Substitutions in an antibody Fv directed at a DUF3509 protein

A histidine in a loop just beyond a helix marks the centre of this site on the target, a DUF3509 domain-containing protein from Pseudomonadaceae. The binder is an antibody Fv, with residues numbered sequentially along each chain. All structures and effects described here come from computation, and none is measured.

Target sequence: MAEPLKFTDANTIIKGAFQPMLCAMTAQDQATFNVEVYAPNGTALLQRRIARVDLLDNSLLEAFICDSRARIERATHERLDWQVRYTRAS

Starting design: VH: QVELVQSGAEVKKPGESLKISCKGSGYTFTDHFLGWVRQAPGKGLEWMGEIRPLDGDAEYSPSFQGQVTISADKSISTAYLQWSSLKASDTAMYYCARIKSGGEYFDYWGQGTLVTVSS VL: DIALTQPASVSGSPGQSITISCTGTSSGDISNNDVSWYQQHPGKAPKLMIYEDSKRPSGVSNRFSGSKSGNTASLTISGLQAEDEADYYCSSNFTVILIWVFGGGTKLTVL

Predicted structure:
């Protein structure tokens, strides 16, 4: 089995995955996190939950980011240039 | 000039199938989403769903999920709205409307297709 | 439920100004979602009048203006003319849930 991500690494990955959109992640409880993405003008584009175990699994985190990016493109009605890396630390 | 031209009026009986069309011209069809809007006689506008013509990805209003199928044929710049079994309550004017790329508004509208369902 | 509330009707005399309101329900907050406005004459397709709360497309008279304050958007028509008599709809895309909503519509009568 692959080693789980450290929380600080996962936090950095997910918060950077949606640039230039703004991403916030807050604890819902000890097992889940709320992920919110906003356009620069403040429009909410995404509100989803991710389980801690998924957040700390690199493959499941990548799947969550890819699904979320697709959902944001449907919300904005445009193809977005996701130039910022989302899967690994800076 | 952007134009959306819809298929002609339809008179149908309950239980019949129907597929109406919306042909776009004057723009790159695959660059913009296209929405379908219903207007029952004497009533307001009601969003039914939308489609991304580039890949055929459709999104539906919860009120219409499972009631209709939205599709597109990008090779002929045409979107479709389809029923497998019409009901009398489907009697309405149906508009297609272009969603501006990167925008959250309907900038061009088709002329409408009147669908009448009665026995 | 997510809805946009408009007055059923408004009226004014030629030359006057009128304002049509559009307010989101508690679950339909529009303060951070773009509002657009559409004019529909009888038997005709809707026409975009205002987008992104306050912008006018090319070819729309500057007598039409839009604004938004908190959860209420407003369409103002100044210098009313007979041809302004129509139904007016606000709309917003609630982007998080991927749902477009139209207001119930407002019939403008020019007396």
């Amino acid at each position: 089995m692959a080693e789980p991500l450290k929380f600080t690494d996962a936090n950095t990955i997910i918060k950077g995955a949606f640039q230039p959109m703004l991403c916030a992640m807050t604890a819902q409880d000890q097992a889940t996190f709320n992920v919110e993405v906003y356009a620069p003008n403040g429009t909410a584009l995404l509100q989803r939950r991710i389980a801690r175990v998924d957040l700390l699994d690199n493959s499941l985190l990548e799947a969550f980011i890819c699904d979320s990016r697709a959902r944001i493109e449907r919300a904005t009605h445009e193809r977005l240039d996701w130039q910022v890396r989302y899967t690994r630390a800076s | 000039q952007v134009e959306l031209v819809q298929s002609g009026a339809e008179v149908k009986k309950p239980g019949e199938s129907l597929k109406i069309s919306c042909k776009g011209s004057g723009y790159t069809f695959t660059d913009h989403f296209l929405g379908w809007v219903r207007q029952a006689p004497g009533k307001g506008l009601e969003w039914m769903g939308e489609i991304r013509p580039l890949d055929g990805d459709a999104e539906y209003s919860p009120s219409f999920q499972g009631q209709v199928t939205i599709s597109a044929d990008k090779s002929i710049s045409t979107a479709y709205l389809q029923w497998s079994s019409l009901k009398a309550s489907d009697t309405a004017m149906y508009y297609c409307a272009r969603i501006k790329s990167g925008g959250e508004y309907f900038d061009y509208w088709g002329q409408g297709t009147l669908v009448t369902v009665s026995s | 439920d997510i809805a946009l509330t408009q007055p059923a009707s408004v009226s004014g005399s030629p030359g006057q100004s009128i304002t049509i309101s559009c307010t989101g329900t508690s679950s339909g907050d529009i303060s951070n979602n773009d509002v657009s406005w559409y004019q529909q004459h009888p038997g005709k397709a809707p026409k975009l009048m205002i987008y992104e709360d306050s912008k006018r497309p090319s070819g729309v008279s500057n007598r039409f203006s839009g604004s938004k304050s908190g959860n209420t958007a407003s369409l103002t028509i100044s210098g009313l003319q007979a041809e302004d008599e129509a139904d007016y709809y606000c709309s917003s895309n609630f982007t998080v849930i991927l749902i477009w909503v139209f207001g119930g519509g407002t019939k403008l009568t020019v007396l």

In the starting model, heavy Phe33, Glu50, Ile99, Gly102 and Glu104 and light Trp100 surround target His77. Light CDR3 lies against the target's helix and the neighbouring stretch from Ala44 to Gln47. Each candidate is compared with the parent sequence, meaning the best design so far.

1. Heavy E50D shortens a CDR2 glutamate that hydrogen bonds to target His77 and rests against it. The variant is predicted to bind less tightly than the parent sequence and is set aside. No reliable pose emerges, but aspartate keeps the charge, so the likely problem is its shorter reach.

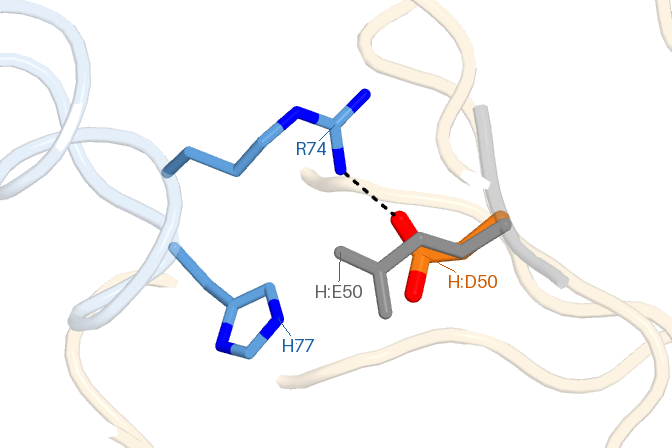
Heavy E50D is shown with the old side chain in gray, the new one in orange, and target Arg74 and His77 in blue. Throughout, dashed lines are the polar contacts of just the one model drawn; the text goes by what most predictions agree on, which may be fewer bonds.

2. Heavy S101R replaces a CDR3 serine that only grazes target His77 and Glu78. The predicted interaction is essentially unaffected, and the parent sequence stays. Arginine makes equally little contact, although the backbone of heavy Gly103 gains a hydrogen bond to target His77. No salt bridge forms with target Glu78, which may be why the added charge brings no benefit.

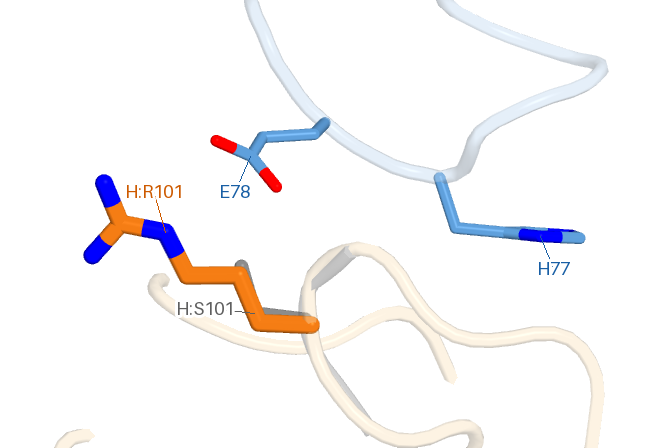
Heavy S101R is shown beside target His77 and Glu78.

3. Heavy S101L puts leucine in place of the same peripheral serine. This variant is expected to lose affinity and is dropped. Its placement is uncertain, so contacts cannot explain the loss. Since the larger arginine is tolerated, hydrophobicity or branching seems a likelier cause than size.

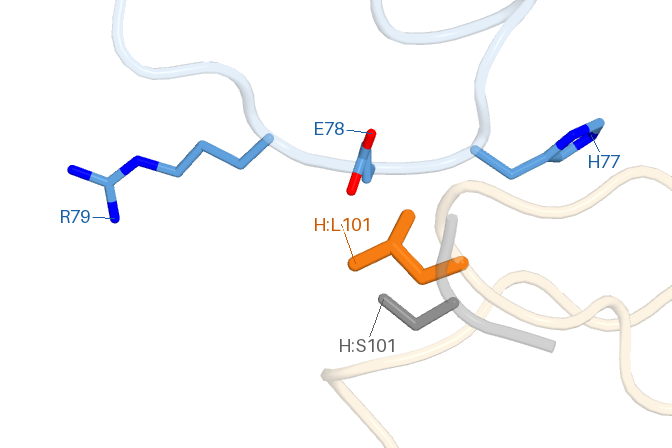
Heavy S101L is laid onto the parent's pose near target His77, Glu78 and Arg79.

4. Light T95I changes a CDR3 threonine that hydrogen bonds to the backbone of target Ala44 and touches target Ala75. With isoleucine present, the binder's hold is predicted to loosen, so threonine stays. The complex cannot be modelled with confidence, but isoleucine has no hydroxyl and presumably forfeits the hydrogen bond.

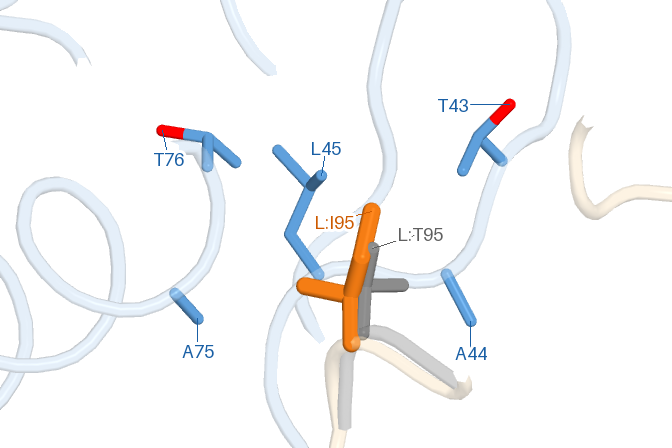
Light T95I is shown with target Thr43, Ala44, Leu45, Ala75 and Thr76.

5. Light I97E + W100Q alters two CDR3 residues: Ile97, which has no consistent target contact, and Trp100, which lies against target His77. As a result, predicted affinity is lost, and neither substitution is kept. There is no dependable structure to inspect. Removing an aromatic wall beside the histidine is a plausible cause, though the new charge could also contribute.

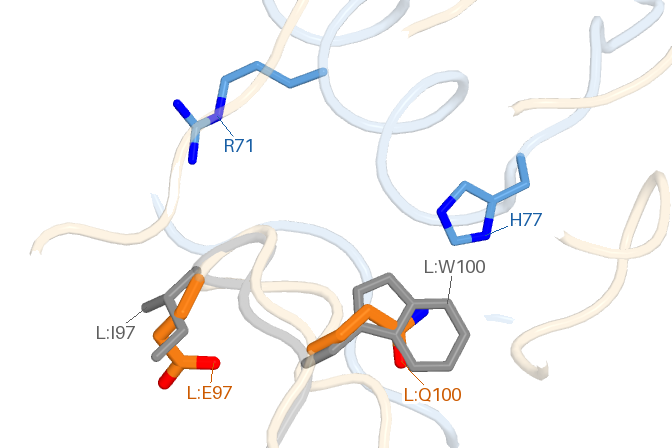
Light I97E + W100Q is shown with target Arg71 and His77.

6. Heavy E50N exchanges the glutamate bonded to target His77 for a shorter, neutral amide. The computed effect on binding is strongly detrimental, and glutamate remains. The pose is unresolved, but the milder loss with aspartate suggests that both length and negative charge matter here.

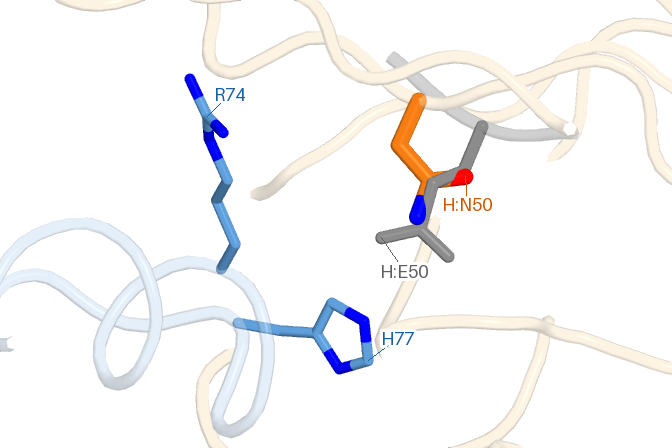
Heavy E50N is shown beside target Arg74 and His77.

7. Heavy G102M adds a side chain to a CDR3 glycine whose backbone hydrogen bonds to the backbone of target His77. The modelled complex is far less tight than that of the parent sequence, which stands. No trustworthy geometry results. Two main chains must approach closely to pair, and glycine probably supplies the room or flexibility required.

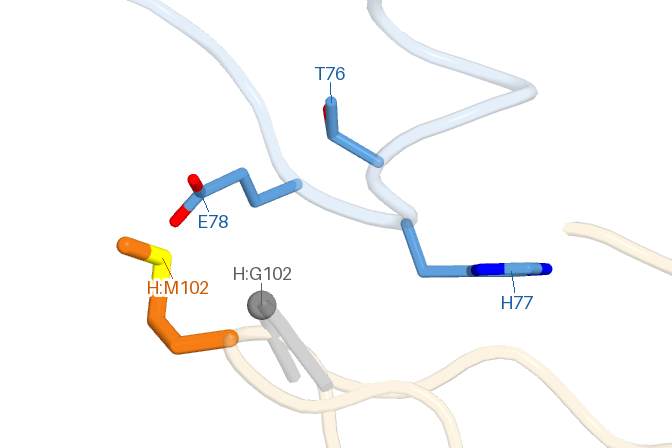
Heavy G102M is laid onto the parent's pose beside target Thr76, His77 and Glu78.

8. Heavy D57A + light I97V replaces a CDR2 aspartate salt-bridged to target Arg74 and trims an isoleucine with no lasting target contact. The predicted interaction suffers, and the pair is discarded. The new contacts are uncertain. Alanine cannot form the salt bridge, a reasonable explanation, but neither substitution is tested alone.

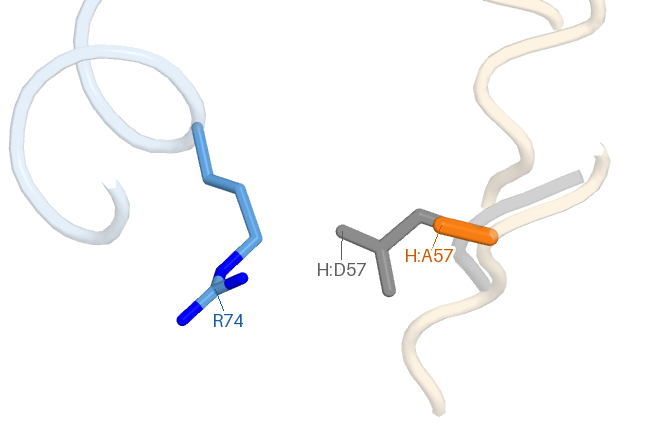
Heavy D57A is laid onto the parent's pose next to target Arg74.

9. Heavy E104S + light L98Q changes both CDR3 loops. Heavy Glu104 touches target Thr76 and hydrogen bonds to His77, while light Leu98 covers target Arg71, Arg74 and Ala75. The variant is expected to lose affinity and is not retained. It has no well-defined pose; serine may reach too little of the target, or glutamine may suit the helix's nonpolar atoms less well than leucine.

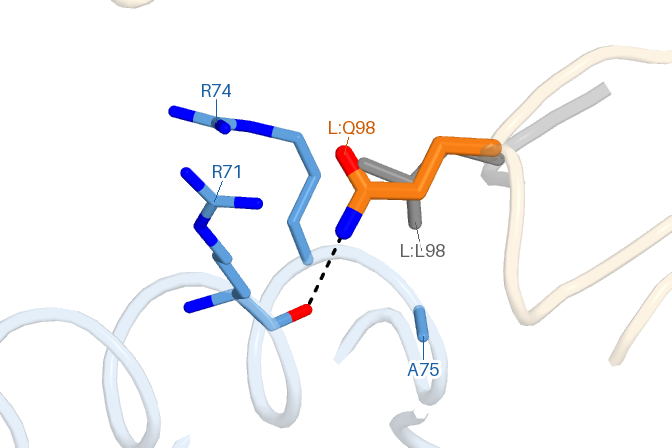
Light L98Q is shown against target Arg71, Arg74 and Ala75.

10. Heavy E104H changes only the glutamate that contacts target Thr76 and His77. With histidine present, the binder's hold is predicted to tighten, and this candidate becomes the parent sequence. Heavy His104 still touches target Thr76 but gives up the bond to His77. Elsewhere, the heavy Gly103 backbone bonds to target His77, heavy Arg52 forms a salt bridge with target Glu73, and light Thr95 loses its packing against target Ala75. The gain may reflect this wider resettling more than any contact of the ring itself.

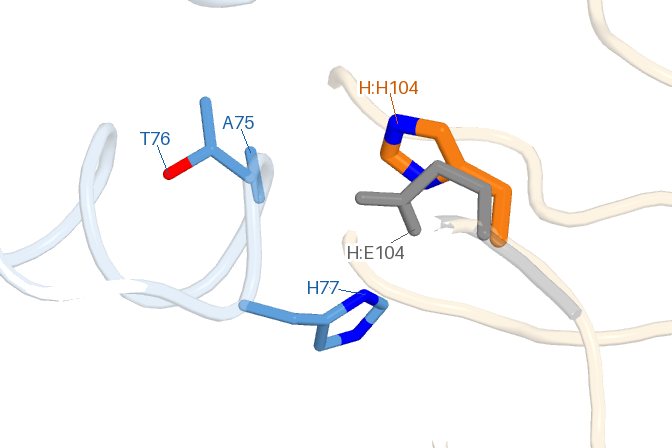
Heavy E104H is shown with target Ala75, Thr76 and His77.

11. Heavy F33H + light N93S replaces a CDR1 phenylalanine, now resting on target Arg74 and His77, and a CDR3 asparagine that only brushes target Ala75 and His77. As a result, much predicted affinity is lost, and both substitutions are dropped. No convincing pose is found. A smaller, more polar ring may enclose the target histidine poorly, although the serine's share is unknown.

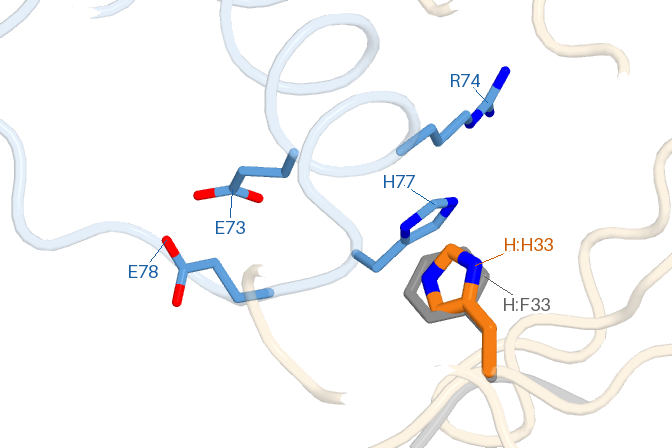
Heavy F33H is shown with target Glu73, Arg74, His77 and Glu78.

12. Heavy E50S + I99Q changes two partners of target His77, the glutamate that hydrogen bonds to it and a CDR3 isoleucine packed against it. The computed effect on binding is highly unfavorable, and the parent sequence stands. The arrangement is uncertain. The loss fits the earlier results at heavy position 50, but a polar glutamine in place of isoleucine could add to it.

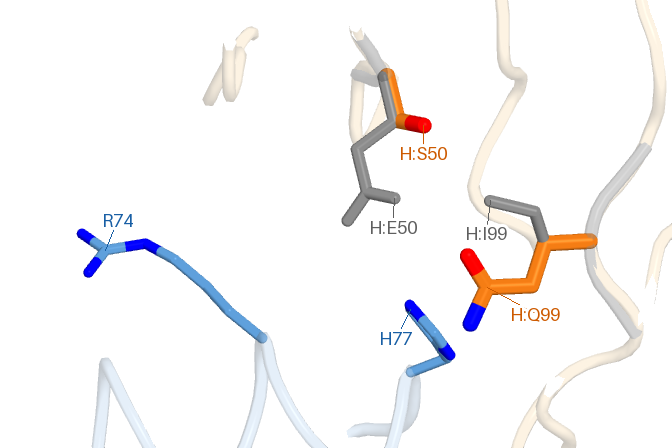
Heavy E50S + I99Q is laid onto the parent's pose near target Arg74 and His77.

13. Heavy G103N + light V96M enlarges two CDR3 residues. The glycine's backbone bonds to target His77, while the valine nestles against target Ala44, Leu45 and Gln47 and bonds through its backbone to target Arg71. The variant is predicted to bind far less tightly than the parent sequence and is set aside. Without a reliable structure, crowding by methionine and strain in the heavy loop both remain possible.

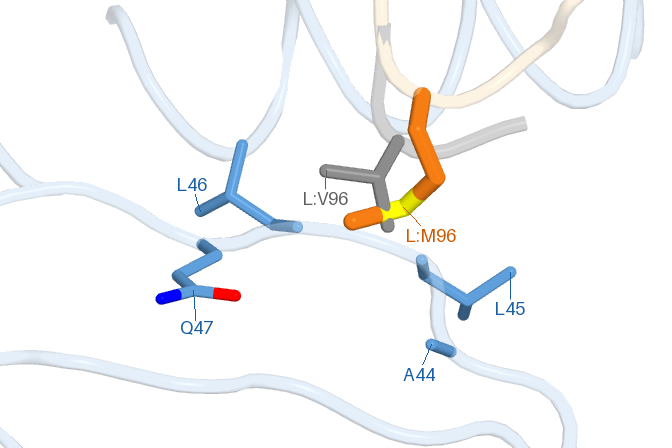
Light V96M is shown with target Ala44, Leu45, Leu46 and Gln47.

14. Heavy F33D + G102H replaces the ring lying on target Arg74 and His77 and the glycine paired with the His77 backbone. The predicted interaction suffers greatly, and neither change is carried forward. The binder cannot be placed with confidence. The result agrees with a need for glycine at heavy position 102, though lost aromatic packing may matter as much.

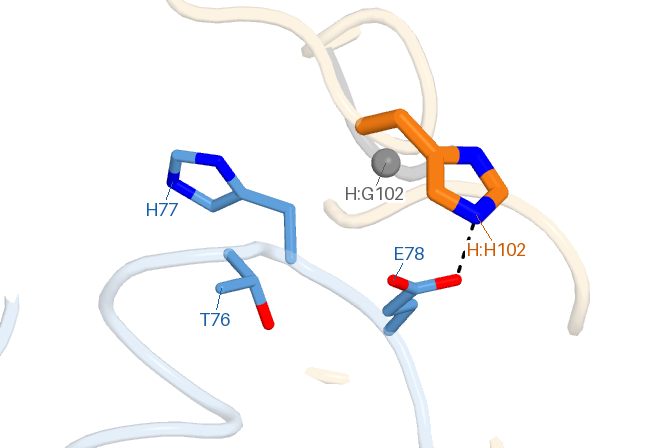
Heavy G102H is shown beside target Thr76, His77 and Glu78.

15. Heavy S101D + G103N alters the serine at the fringe of target His77 and Glu78 and the glycine whose backbone bonds to that histidine. The variant is expected to lose affinity and is not kept. Heavy Asp101 stays peripheral and Asn103 preserves the backbone bond, but light Leu98 loses its packing against target Arg71. Repulsion from target Glu78 is one possible cause. Because asparagine permits a defined pose here, light V96M may have contributed to the larger loss in candidate 13.

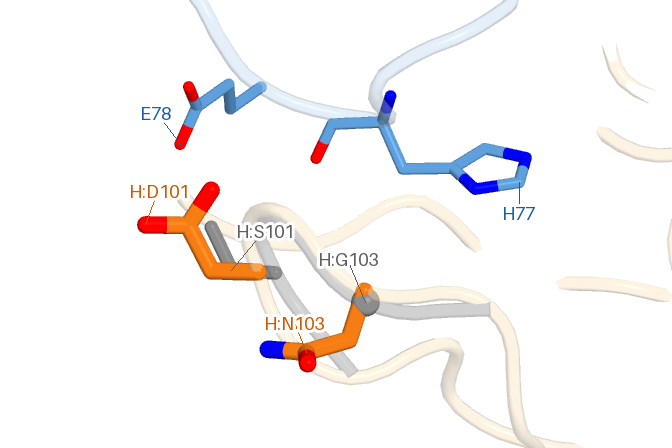
Heavy S101D + G103N is shown with target His77 and Glu78.

16. Light N93F puts an aromatic ring where asparagine scarcely reaches target Ala75 and His77. The computed effect on binding is strongly favorable, and the substitution joins heavy E104H in the parent sequence. Light Phe93 packs against both residues, probably filling space that asparagine leaves open. Heavy Glu50 regains packing against target His77, and heavy His104 hydrogen bonds to the backbone of target Ala75. These gains apparently outweigh the packing lost between heavy Leu54 and target Arg79 and between light Val96 and target Leu45.

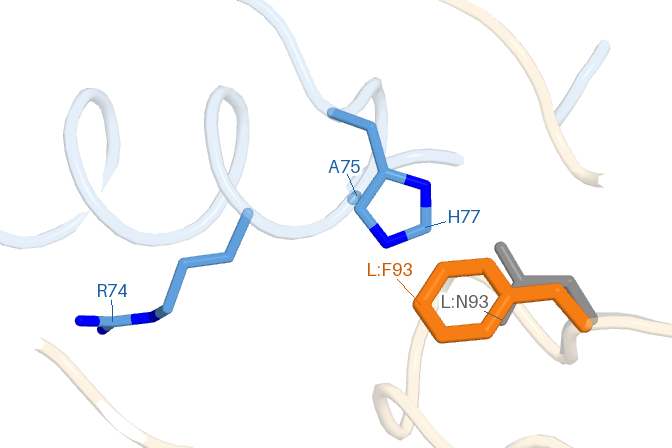
Light N93F is shown with target Arg74, Ala75 and His77.

17. Heavy D57G + light F93L removes the carboxylate paired with target Arg74 and the ring lying on target Ala75 and His77. With both changes present, the binder's hold is predicted to loosen, so the parent sequence stays. Heavy Gly57 offers target Arg74 a backbone hydrogen bond in place of the salt bridge, light Leu93 hardly reaches the ring's former partners, and heavy Glu50 no longer packs against target His77. Either substitution could account for the loss.

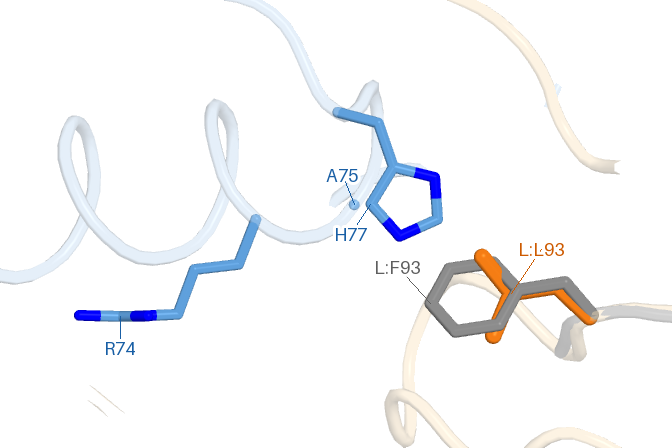
Light F93L is shown with target Arg74, Ala75 and His77.

18. Heavy L54E + I99V replaces a CDR2 leucine that now only skims target Arg79 and shortens the isoleucine against target His77. As a result, predicted affinity is gained, and both substitutions are kept. Heavy Glu54 and Asp55 each form a salt bridge with target Arg79, and heavy Arg52 packs against it despite their like charges. Heavy Val99 still touches target His77. The new charge pairing is an attractive explanation, but its effect cannot be separated from that of the valine.

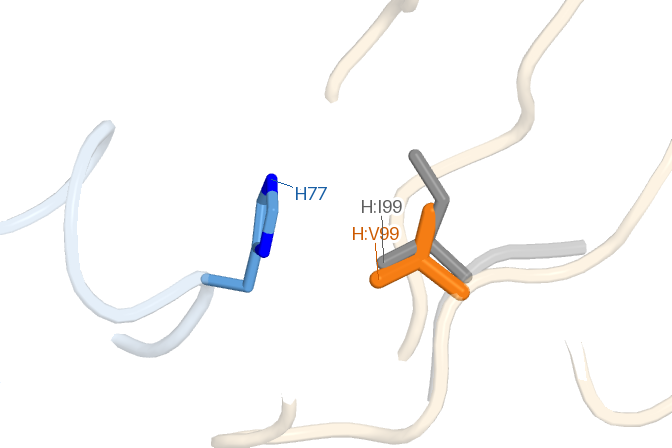
Heavy I99V is shown against target His77.

Candidate 18 is the best of the series. It carries heavy L54E + I99V + E104H and light N93F, has a confidently modelled interface, and is predicted to bind far more tightly than the starting design.

Final design: VH: QVELVQSGAEVKKPGESLKISCKGSGYTFTDHFLGWVRQAPGKGLEWMGEIRPEDGDAEYSPSFQGQVTISADKSISTAYLQWSSLKASDTAMYYCARVKSGGHYFDYWGQGTLVTVSS VL: DIALTQPASVSGSPGQSITISCTGTSSGDISNNDVSWYQQHPGKAPKLMIYEDSKRPSGVSNRFSGSKSGNTASLTISGLQAEDEADYYCSSFFTVILIWVFGGGTKLTVL

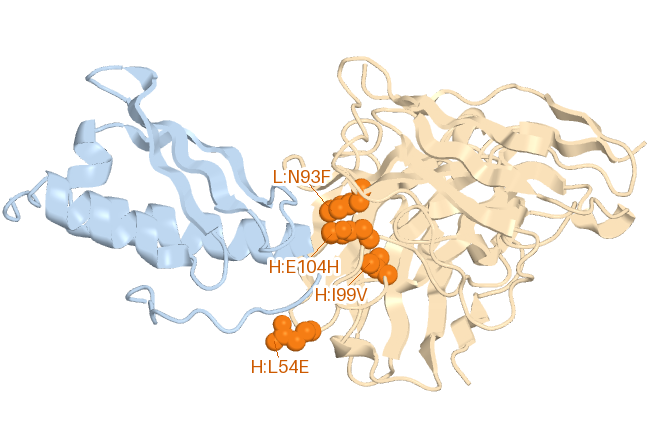
The whole final complex is shown with the target in pale blue, the binder in pale orange, and side chains that differ from the start as orange spheres.

The predictions favor a binder that closely encloses target His77. That enclosure uses aromatic rings at heavy 33, light 93 and light 100, a branched aliphatic side chain at heavy 99, and the full reach and charge of glutamate at heavy 50. Glycines at heavy 102 and 103 supply backbone hydrogen bonds. Single substitutions support phenylalanine over asparagine at light 93, and histidine over glutamate at heavy 104.

Around this centre, the favored design meets target Arg74 with an acid at heavy 57 and target Arg79 with acids at heavy 54 and 55. Light Thr95 bonds to the target backbone at Ala44, while light Val96 and Leu98 provide nonpolar cover for the adjacent strand and helix. Apart from the threonine, these outer preferences rest on modelled contacts and paired substitutions and are less certain. The predictions argue against shortening or neutralizing heavy Glu50, placing leucine at heavy 101, adding bulk at heavy 102 and exchanging light Thr95 for isoleucine. More tentatively, they disfavor trading the aromatic rings around target His77 for smaller or more polar side chains.